# Reading a ParE minibinder interface, side chain by side chain

The target is the plasmid stabilization system protein ParE from Salegentibacter.

Target sequence: MPKFNIIWSSTAKLELQKIHDYFKFEKKAPQAAKSIVRDILKATREITFPSQYQIEESNSKYRRIVIRNYKIIYQEENSNILILRIFDSRQSPEKLND

Starting minibinder: MDKIIKEMYAKLDTYDVPVIALVDAMQNYEQTGRDPEKLKAKIKRMIEETKGKKSRRSQRIYESAKSFLEILEKVLASQ

Structure prediction before any mutation:
Amino acid sequence: MPKFNIIWSSTAKLELQKIHDYFKFEKKAPQAAKSIVRDILKATREITFPSQYQIEESNSKYRRIVIRNYKIIYQEENSNILILRIFDSRQSPEKLND
Amino acid sequence: MDKIIKEMYAKLDTYDVPVIALVDAMQNYEQTGRDPEKLKAKIKRMIEETKGKKSRRSQRIYESAKSFLEILEKVLASQ
Repeated sequence: MPKFNIIWSSTAKLELQKIHDYFKFEKKAPQAAKSIVRDILKATREITFPSQYQIEESNSKYRRIVIRNYKIIYQEENSNILILRIFDSRQSPEKLND
Repeated sequence: MDKIIKEMYAKLDTYDVPVIALVDAMQNYEQTGRDPEKLKAKIKRMIEETKGKKSRRSQRIYESAKSFLEILEKVLASQ
């Protein structure tokens, strides 16, 4: 079966770490922190869904997954899935363009 | 699903996994075309860079990287 390489930008890695640390240290919910990280990582591995992506409104080359309260912004590049951003789905996506 | 990737996810379930270290290991594996020897070299480097560090975060990275190396070597030996 064809396989995609999952590549994380430096920004996305730091955003995932920040999400984890928020729940573990500020919300004092270490079990939730672990569960959220696992769910996000699993979602990125399951991006291979044919025709399940939605075009990000601000740029047609970007796609998104919404999981829990977060958007995962990614793009396809050859045989790679490039994870670009992870942020709260209630935040405006304008920062992707400006 | 790649057996190495699945075993690394299983580590996340059991403890305070250093998220950046897990992501870096998975990314490095994917970037090399899933070349386990290049992954092993990267994990060994992470072990050396955190060895003897006193911060709780560095100690968790060190322990997680050692655990990932052991898993990787076990998977490689079983192939």

Every structure here is computed, and every effect on binding reflects how a structure prediction model rates the interface, with nothing measured in the lab.

## The binder's first two helices and nearby loops

The first mutant carries Tyr15Trp, in a binder loop, and Gln27Trp, in helix 2. The starting design cannot be placed reliably on ParE, so what its residues touch is unknown. The mutant scores below the start. Its placement is also uncertain, leaving no contacts to explain the drop.

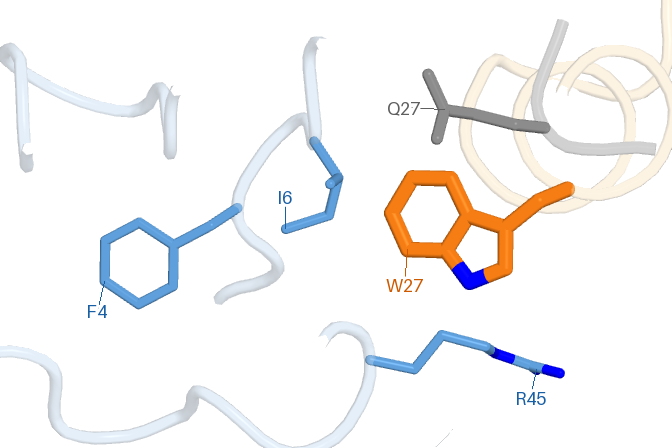
Gln27Trp near target Phe4, Ile6 and Arg45, with the old binder laid onto the new pose, the old side chain gray, the new one orange and target residues blue. In every panel, a dashed line is a polar contact in that particular model; the text follows the consensus of the predictions, so the two can differ.

Next, Val19His puts a polar ring in place of a small hydrophobic side chain in helix 2, while Arg34His removes most of a loop residue's positive charge. The modelled interface deteriorates relative to the start. With no dependable pose, neither histidine can be singled out as the cause.

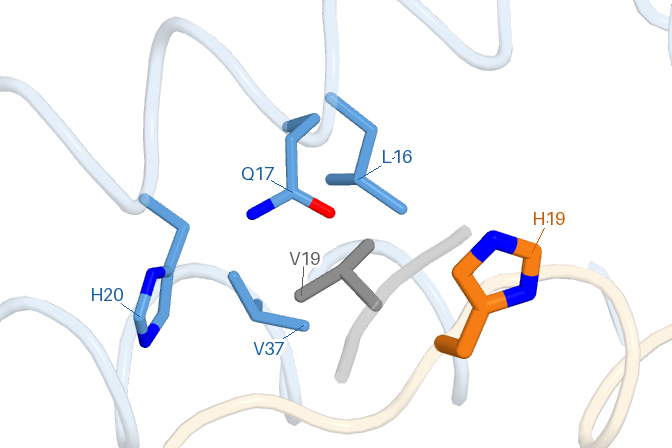
Val19His beside target Leu16, Gln17, His20 and Val37.

Asp16Ser removes a negative charge from a loop, and its partner Glu30Lys reverses one in helix 2. This pair also scores below the start. A more positive binder might suit lysine- and arginine-rich ParE poorly, but the model is too unsettled to show that.

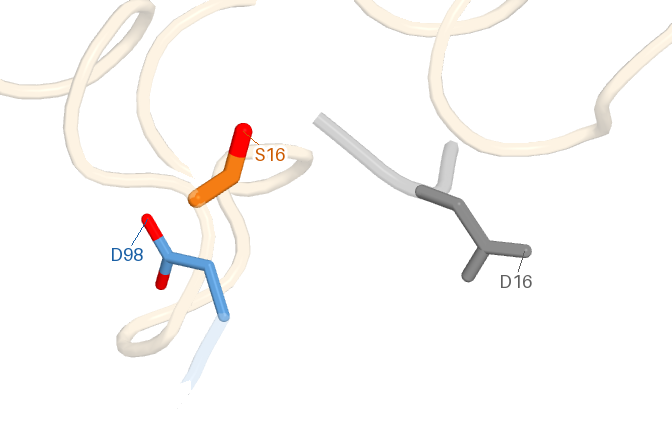
Asp16Ser near target Asp98, with the old binder laid onto the new pose.

Tyr9Lys trades an aromatic ring in helix 1 for a flexible, positive side chain, while Glu30Val replaces the helix 2 acid with a branched hydrophobic group. The modelled interface deteriorates, and the start remains the current lead. Valine is a poor helix former, though no trustworthy contacts say whether that matters here.

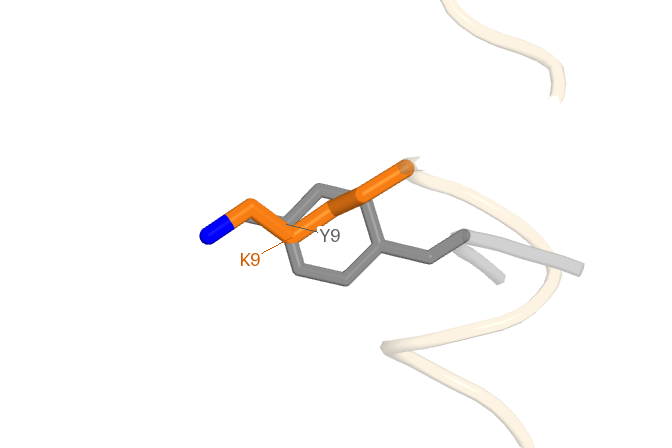
Tyr9Lys, with the old binder laid onto the new pose and no target residue close enough to draw.

Another mutant combines Tyr9Arg with Gln27Phe, adding charge to helix 1 and a nonpolar ring to helix 2. It scores below the start. The binder still finds no clear position on the target, so the reason stays open.

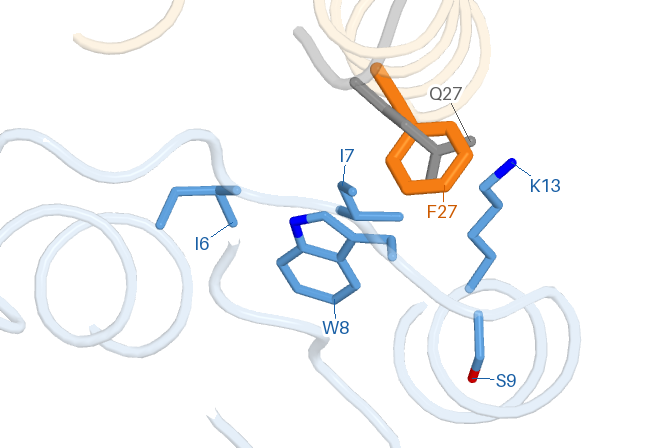
Gln27Phe beside target Ile6, Ile7, Trp8, Ser9 and Lys13.

Tyr9Leu, on its own, swaps the same helix 1 tyrosine for a smaller aliphatic side chain. The modelled interface improves, and this mutant becomes the current lead. Leu9 rests against Arg38 on a target helix. Arginine has a hydrocarbon stem beneath its charged tip, and leucine probably fits that surface more easily than a broad, rigid ring does.

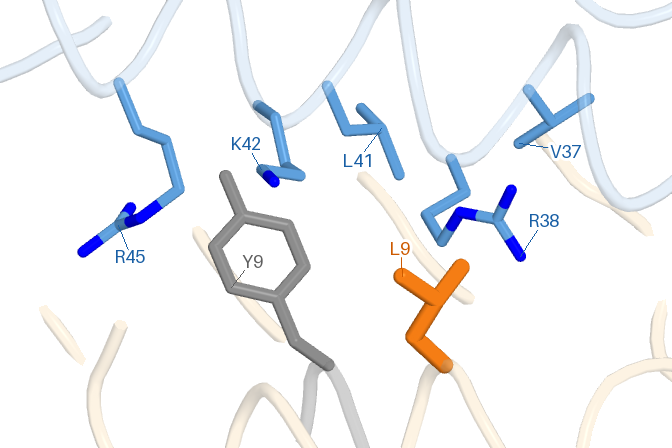
Tyr9Leu among target Val37, Arg38, Leu41, Lys42 and Arg45.

## Helix 2, the target's strand and its Lys13

Gln31Leu replaces a helix 2 glutamine that has no consistent contact with ParE. The mutant scores about level with the current lead and is not kept. Leu31 meets Ile7 on the target's strand, and binder Asp13 gains a backbone hydrogen bond to target Lys34 and a salt bridge to target Arg38. However, binder Met1 leaves target Lys42 and binder Met26 leaves target Leu41, so gains and losses may cancel.

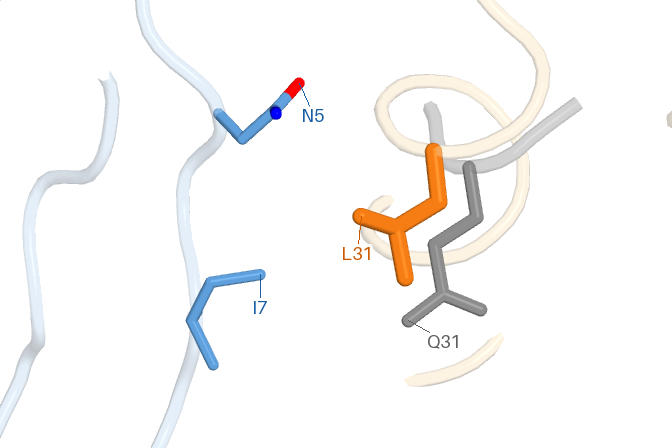
Gln31Leu beside target Asn5 and Ile7.

Gln31Leu now appears together with Glu30Asp, which shortens an acid that forms salt bridges with target Lys3 and Arg45. The pair scores above the current lead, and both substitutions are carried forward. Asp30 keeps the bridge to target Arg45, touches target Asn5 and hydrogen-bonds to the backbone of target Ile6, while Leu31 again covers target Ile7.

Elsewhere, binder Arg34 gains a hydrogen bond to the backbone of target Phe4, and binder Leu12 and Asp13 take over from Leu9 at target Arg38. Since Gln31Leu alone makes no clear difference, the gain seems to need Asp30, alone or in concert with Leu31. The shorter acid may let helix 2 settle against the strand.

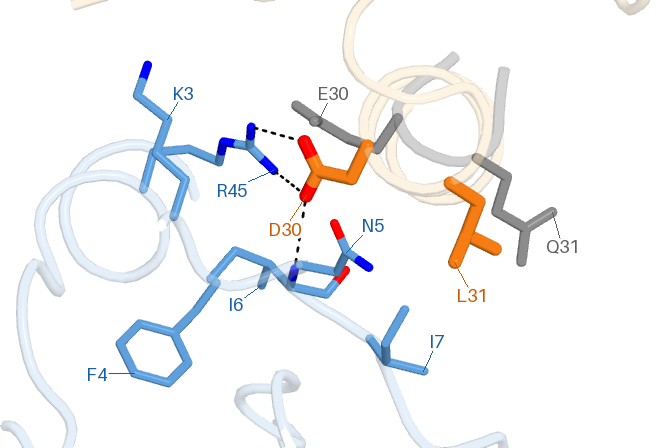
Glu30Asp and Gln31Leu with target Lys3, Phe4, Asn5, Ile6, Ile7 and Arg45.

Asp24Glu lengthens another helix 2 acid, this one paired with target Lys13. The modelled interface is essentially unchanged, and the current lead keeps Asp24. Glu24 holds the same salt bridge and also lies against the lysine, which is probably flexible enough to meet either acid.

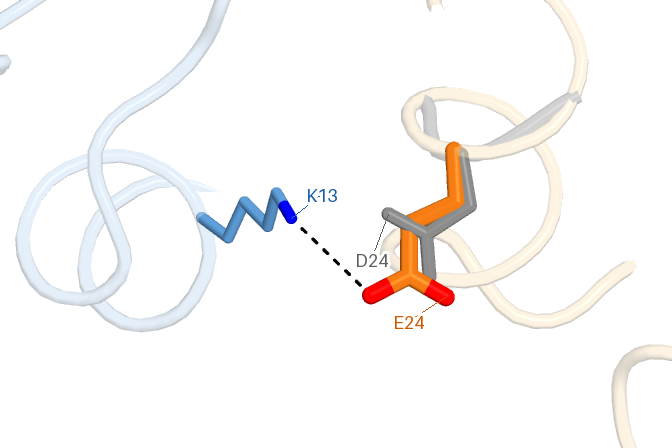
Asp24Glu beside target Lys13.

## Around the target's Val37, Arg38 and Leu41

Leu12Phe enlarges a helix 1 residue that touches target Val37 and Arg38. It comes with Arg34Glu, which reverses the charge of a loop residue that contacts target Lys3, bonds to the backbone of target Phe4 and sits near the similarly charged target Arg45. The mutant scores below the current lead.

Phe12 now touches target His20, Lys34 and Val37, while Glu34 makes no lasting contact. Binder Asp13 also switches its salt bridge from target Arg38 to target Lys24. Either the rearrangement around helix 1 or the lost loop contacts could be responsible.

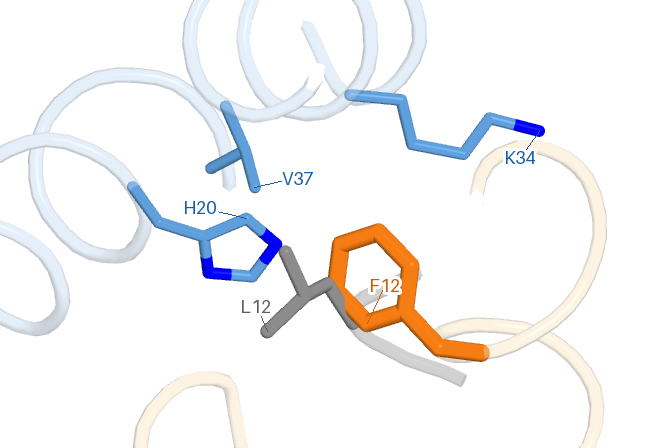
Leu12Phe with target His20, Lys34 and Val37, the old binder laid onto the new pose.

Leu22Lys puts a charge on a helix 2 residue that leans on target Leu41. The modelled interface improves, so Lys22 joins the current lead. The lysine only grazes that target leucine. Binder Asp13 gains a backbone hydrogen bond to target Lys34, while binder Leu12 loses touch with target Val37 and Arg38. These contacts do not readily explain the gain.

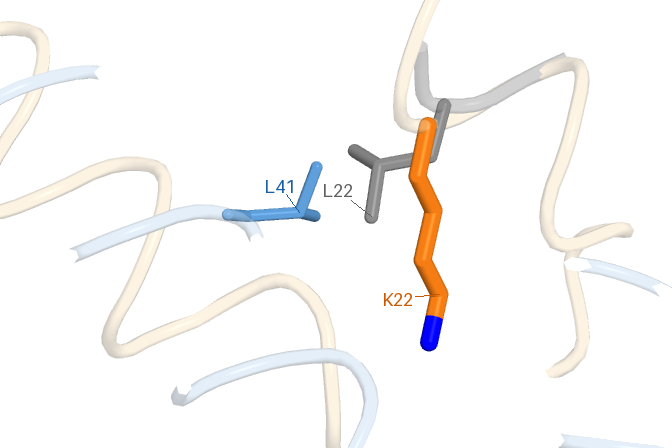
Leu22Lys beside target Leu41.

## The strand edge and the binder's periphery

Gln27Trp, this time alone, replaces a glutamine that lies against target Ile7 and hydrogen-bonds to the backbone of target Trp8. The mutant scores far below the current lead, and the model can no longer dock it with confidence. A bulky indole probably cannot reproduce the slim amide's bond to the strand.

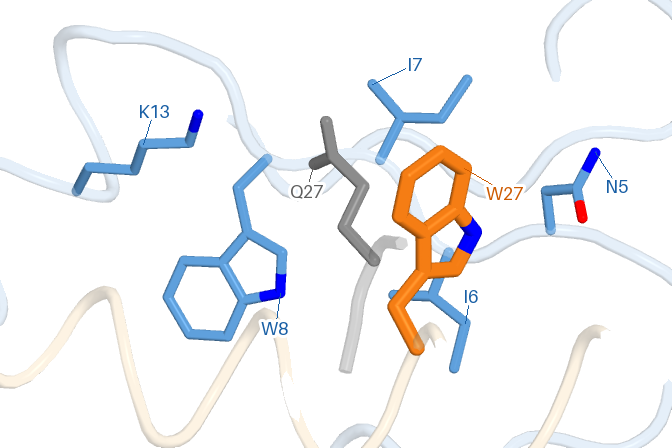
Gln27Trp among target Asn5, Ile6, Ile7, Trp8 and Lys13.

Glu7Leu in helix 1 and Phe68Gln in helix 4 change two binder residues with no regular partner on ParE. The pair scores above the current lead and is kept. Neither new residue engages the target, but binder Leu12 now touches target Arg38 and Leu41, and binder Met26 reaches target Arg45. The effect is presumably indirect, perhaps through how the helices sit together, and cannot be assigned to either substitution.

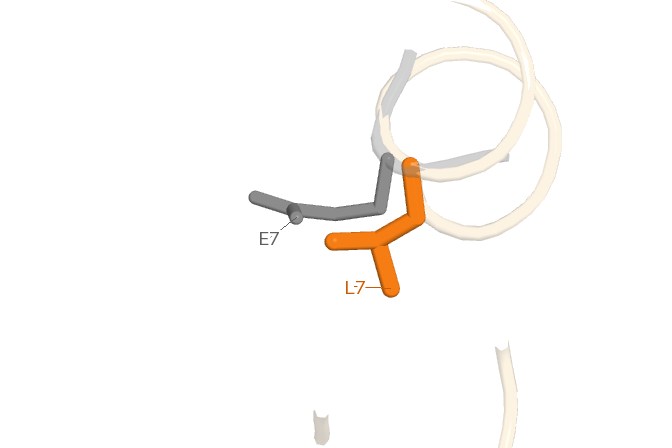
Glu7Leu, with no target residue close enough to draw.

Asp2Val changes a loop residue that makes no stable target contact. Alongside it, Asp30Met removes the acid that engages target Asn5, Ile6 and Arg45. The modelled interface deteriorates sharply. Val2 stays out of contact, and Met30 touches target Asn5 and Ile6 without the hydrogen bond or salt bridge. Binder Leu9 also comes away from target Leu41 and Lys42. Losing the polar contacts of Asp30 is a likely cause, although Val2 may contribute.

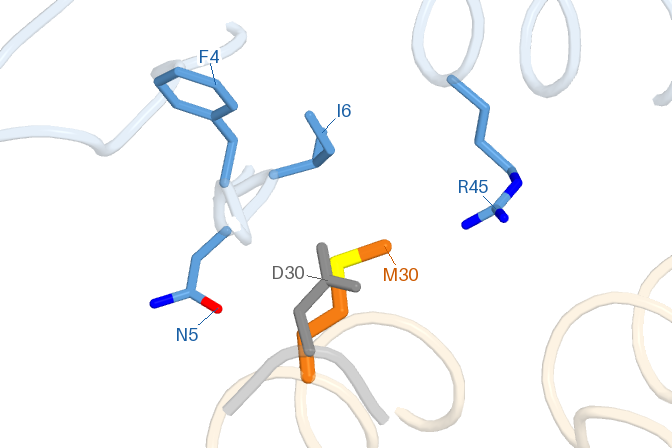
Asp30Met with target Phe4, Asn5, Ile6 and Arg45.

Gln27Glu turns the amide at target Ile7 and Trp8 into an acid, while Asn28Val alters a helix 2 neighbour outside the contact surface. The result falls far below the current lead. Glu27 keeps both contacts and even adds a salt bridge to target Lys13, Val28 remains unengaged, and binder Leu12 loses target Arg38 and Leu41. The local contacts do not explain so large a drop, which might reflect a charge buried beside the strand or valine's weak preference for helices.

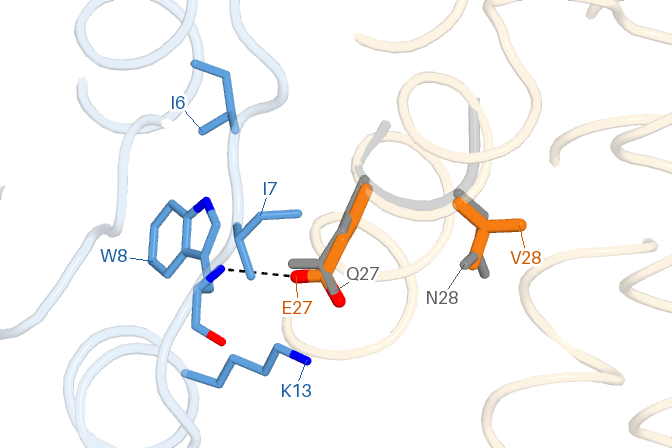
Gln27Glu and Asn28Val with target Ile6, Ile7, Trp8 and Lys13.

Val23Pro replaces a helix 2 residue nestled against target Trp8 and Lys13, and Gln27Tyr puts a ring in place of the strand-binding amide. The modelled interface deteriorates severely, and the binder's position becomes uncertain. Proline may distort the helix, and tyrosine may crowd the strand as tryptophan seems to, but this mutant cannot separate the two.

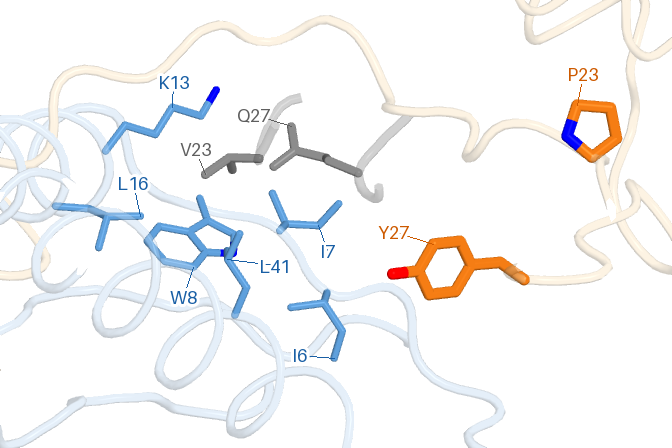
Gln27Tyr and Val23Pro laid onto the earlier design's pose, with target Ile6, Ile7, Trp8, Lys13, Leu16 and Leu41.

## Around the target's Arg45

Leu9Tyr restores the starting residue at a helix 1 position that now touches target Leu41 and Lys42. This mutant scores far below the current lead. Tyr9 keeps both contacts, reaches target Arg45 and hydrogen-bonds to the backbone of target Leu41. Yet binder Met1 loses target Arg45, and binder Leu12 loses target Arg38. The larger ring may win its own contacts at the expense of how the whole helix sits.

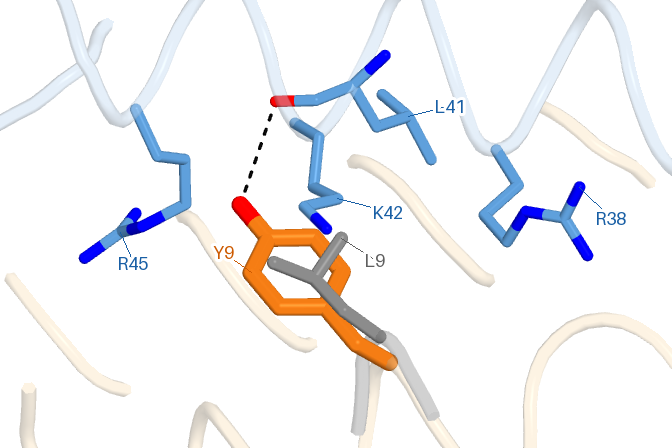
Leu9Tyr among target Arg38, Leu41, Lys42 and Arg45.

Asp30Gln places a longer, neutral amide where the acid meets target Asn5, Ile6 and Arg45. The modelled interface deteriorates greatly. Gln30 touches target Asn5 and Ile6 and retains the backbone hydrogen bond, but the salt bridge is gone. Binder Ile5 and Leu9 lose their target contacts, while binder Val19 and Ile20 gain backbone hydrogen bonds to target Gln17. Read beside the methionine and glutamate variants, this suggests that both negative charge and short reach matter at position 30.

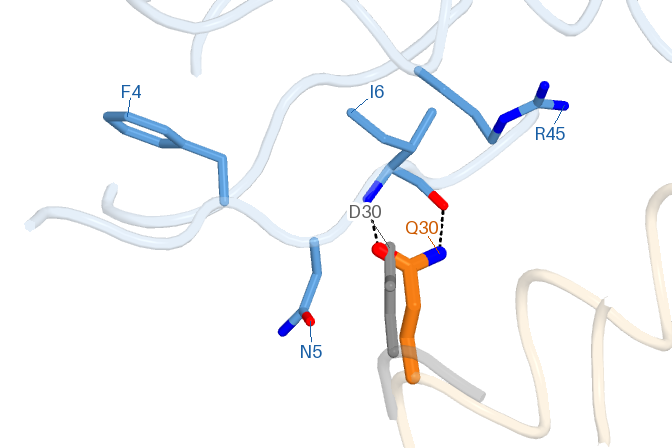
Asp30Gln with target Phe4, Asn5, Ile6 and Arg45.

## The interface as a whole

The best design of the series carries Glu7Leu, Tyr9Leu, Leu22Lys, Glu30Asp, Gln31Leu and Phe68Gln. It scores far above the start, and its interface is predicted with confidence.

Final sequence: MDKIIKLMLAKLDTYDVPVIAKVDAMQNYDLTGRDPEKLKAKIKRMIEETKGKKSRRSQRIYESAKSQLEILEKVLASQ

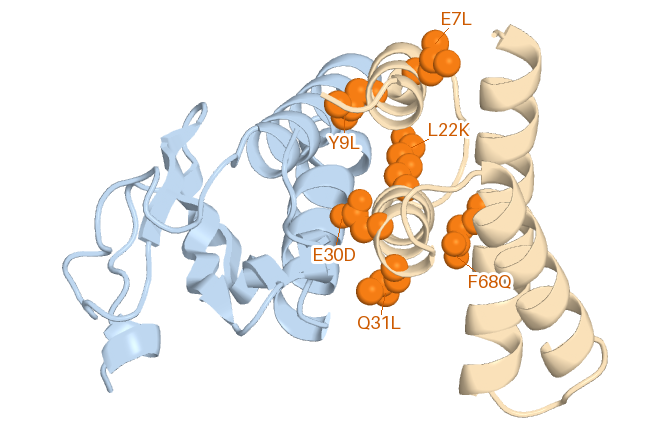
The whole final complex, with the target pale blue, the binder pale orange and side chains that differ from the start as orange spheres.

Along ParE's strand, the predictions favor precisely sized polar side chains. Binder Gln27 bonds to the backbone of target Trp8, and binder Asp30 links the backbone of target Ile6 with the charge of target Arg45. Beside them, binder Leu31 covers target Ile7 and binder Arg34 reaches the backbone of target Phe4.

Against ParE's helices, they favor moderately sized hydrophobic residues, most clearly binder Leu9 at target Leu41 and Lys42. The binder's Leu12, Val19, Ile20 and Val23 extend that surface, and its Met1, Ile5 and Met26 gather around target Arg45. Acids complete the fit: binder Asp13 pairs with target Arg38, and either aspartate or glutamate at binder position 24 pairs with target Lys13.

The predictions argue against tyrosine at binder position 9, aromatic rings at 27 and longer neutral residues at 30. Phe12, Pro23, Glu27, Val28 and Glu34 in the binder deserve caution too, though each appears only in a double mutant. Overall, the predictions favor side chains that let helices 1 and 2 sit on ParE together, even over ones that make more contacts of their own.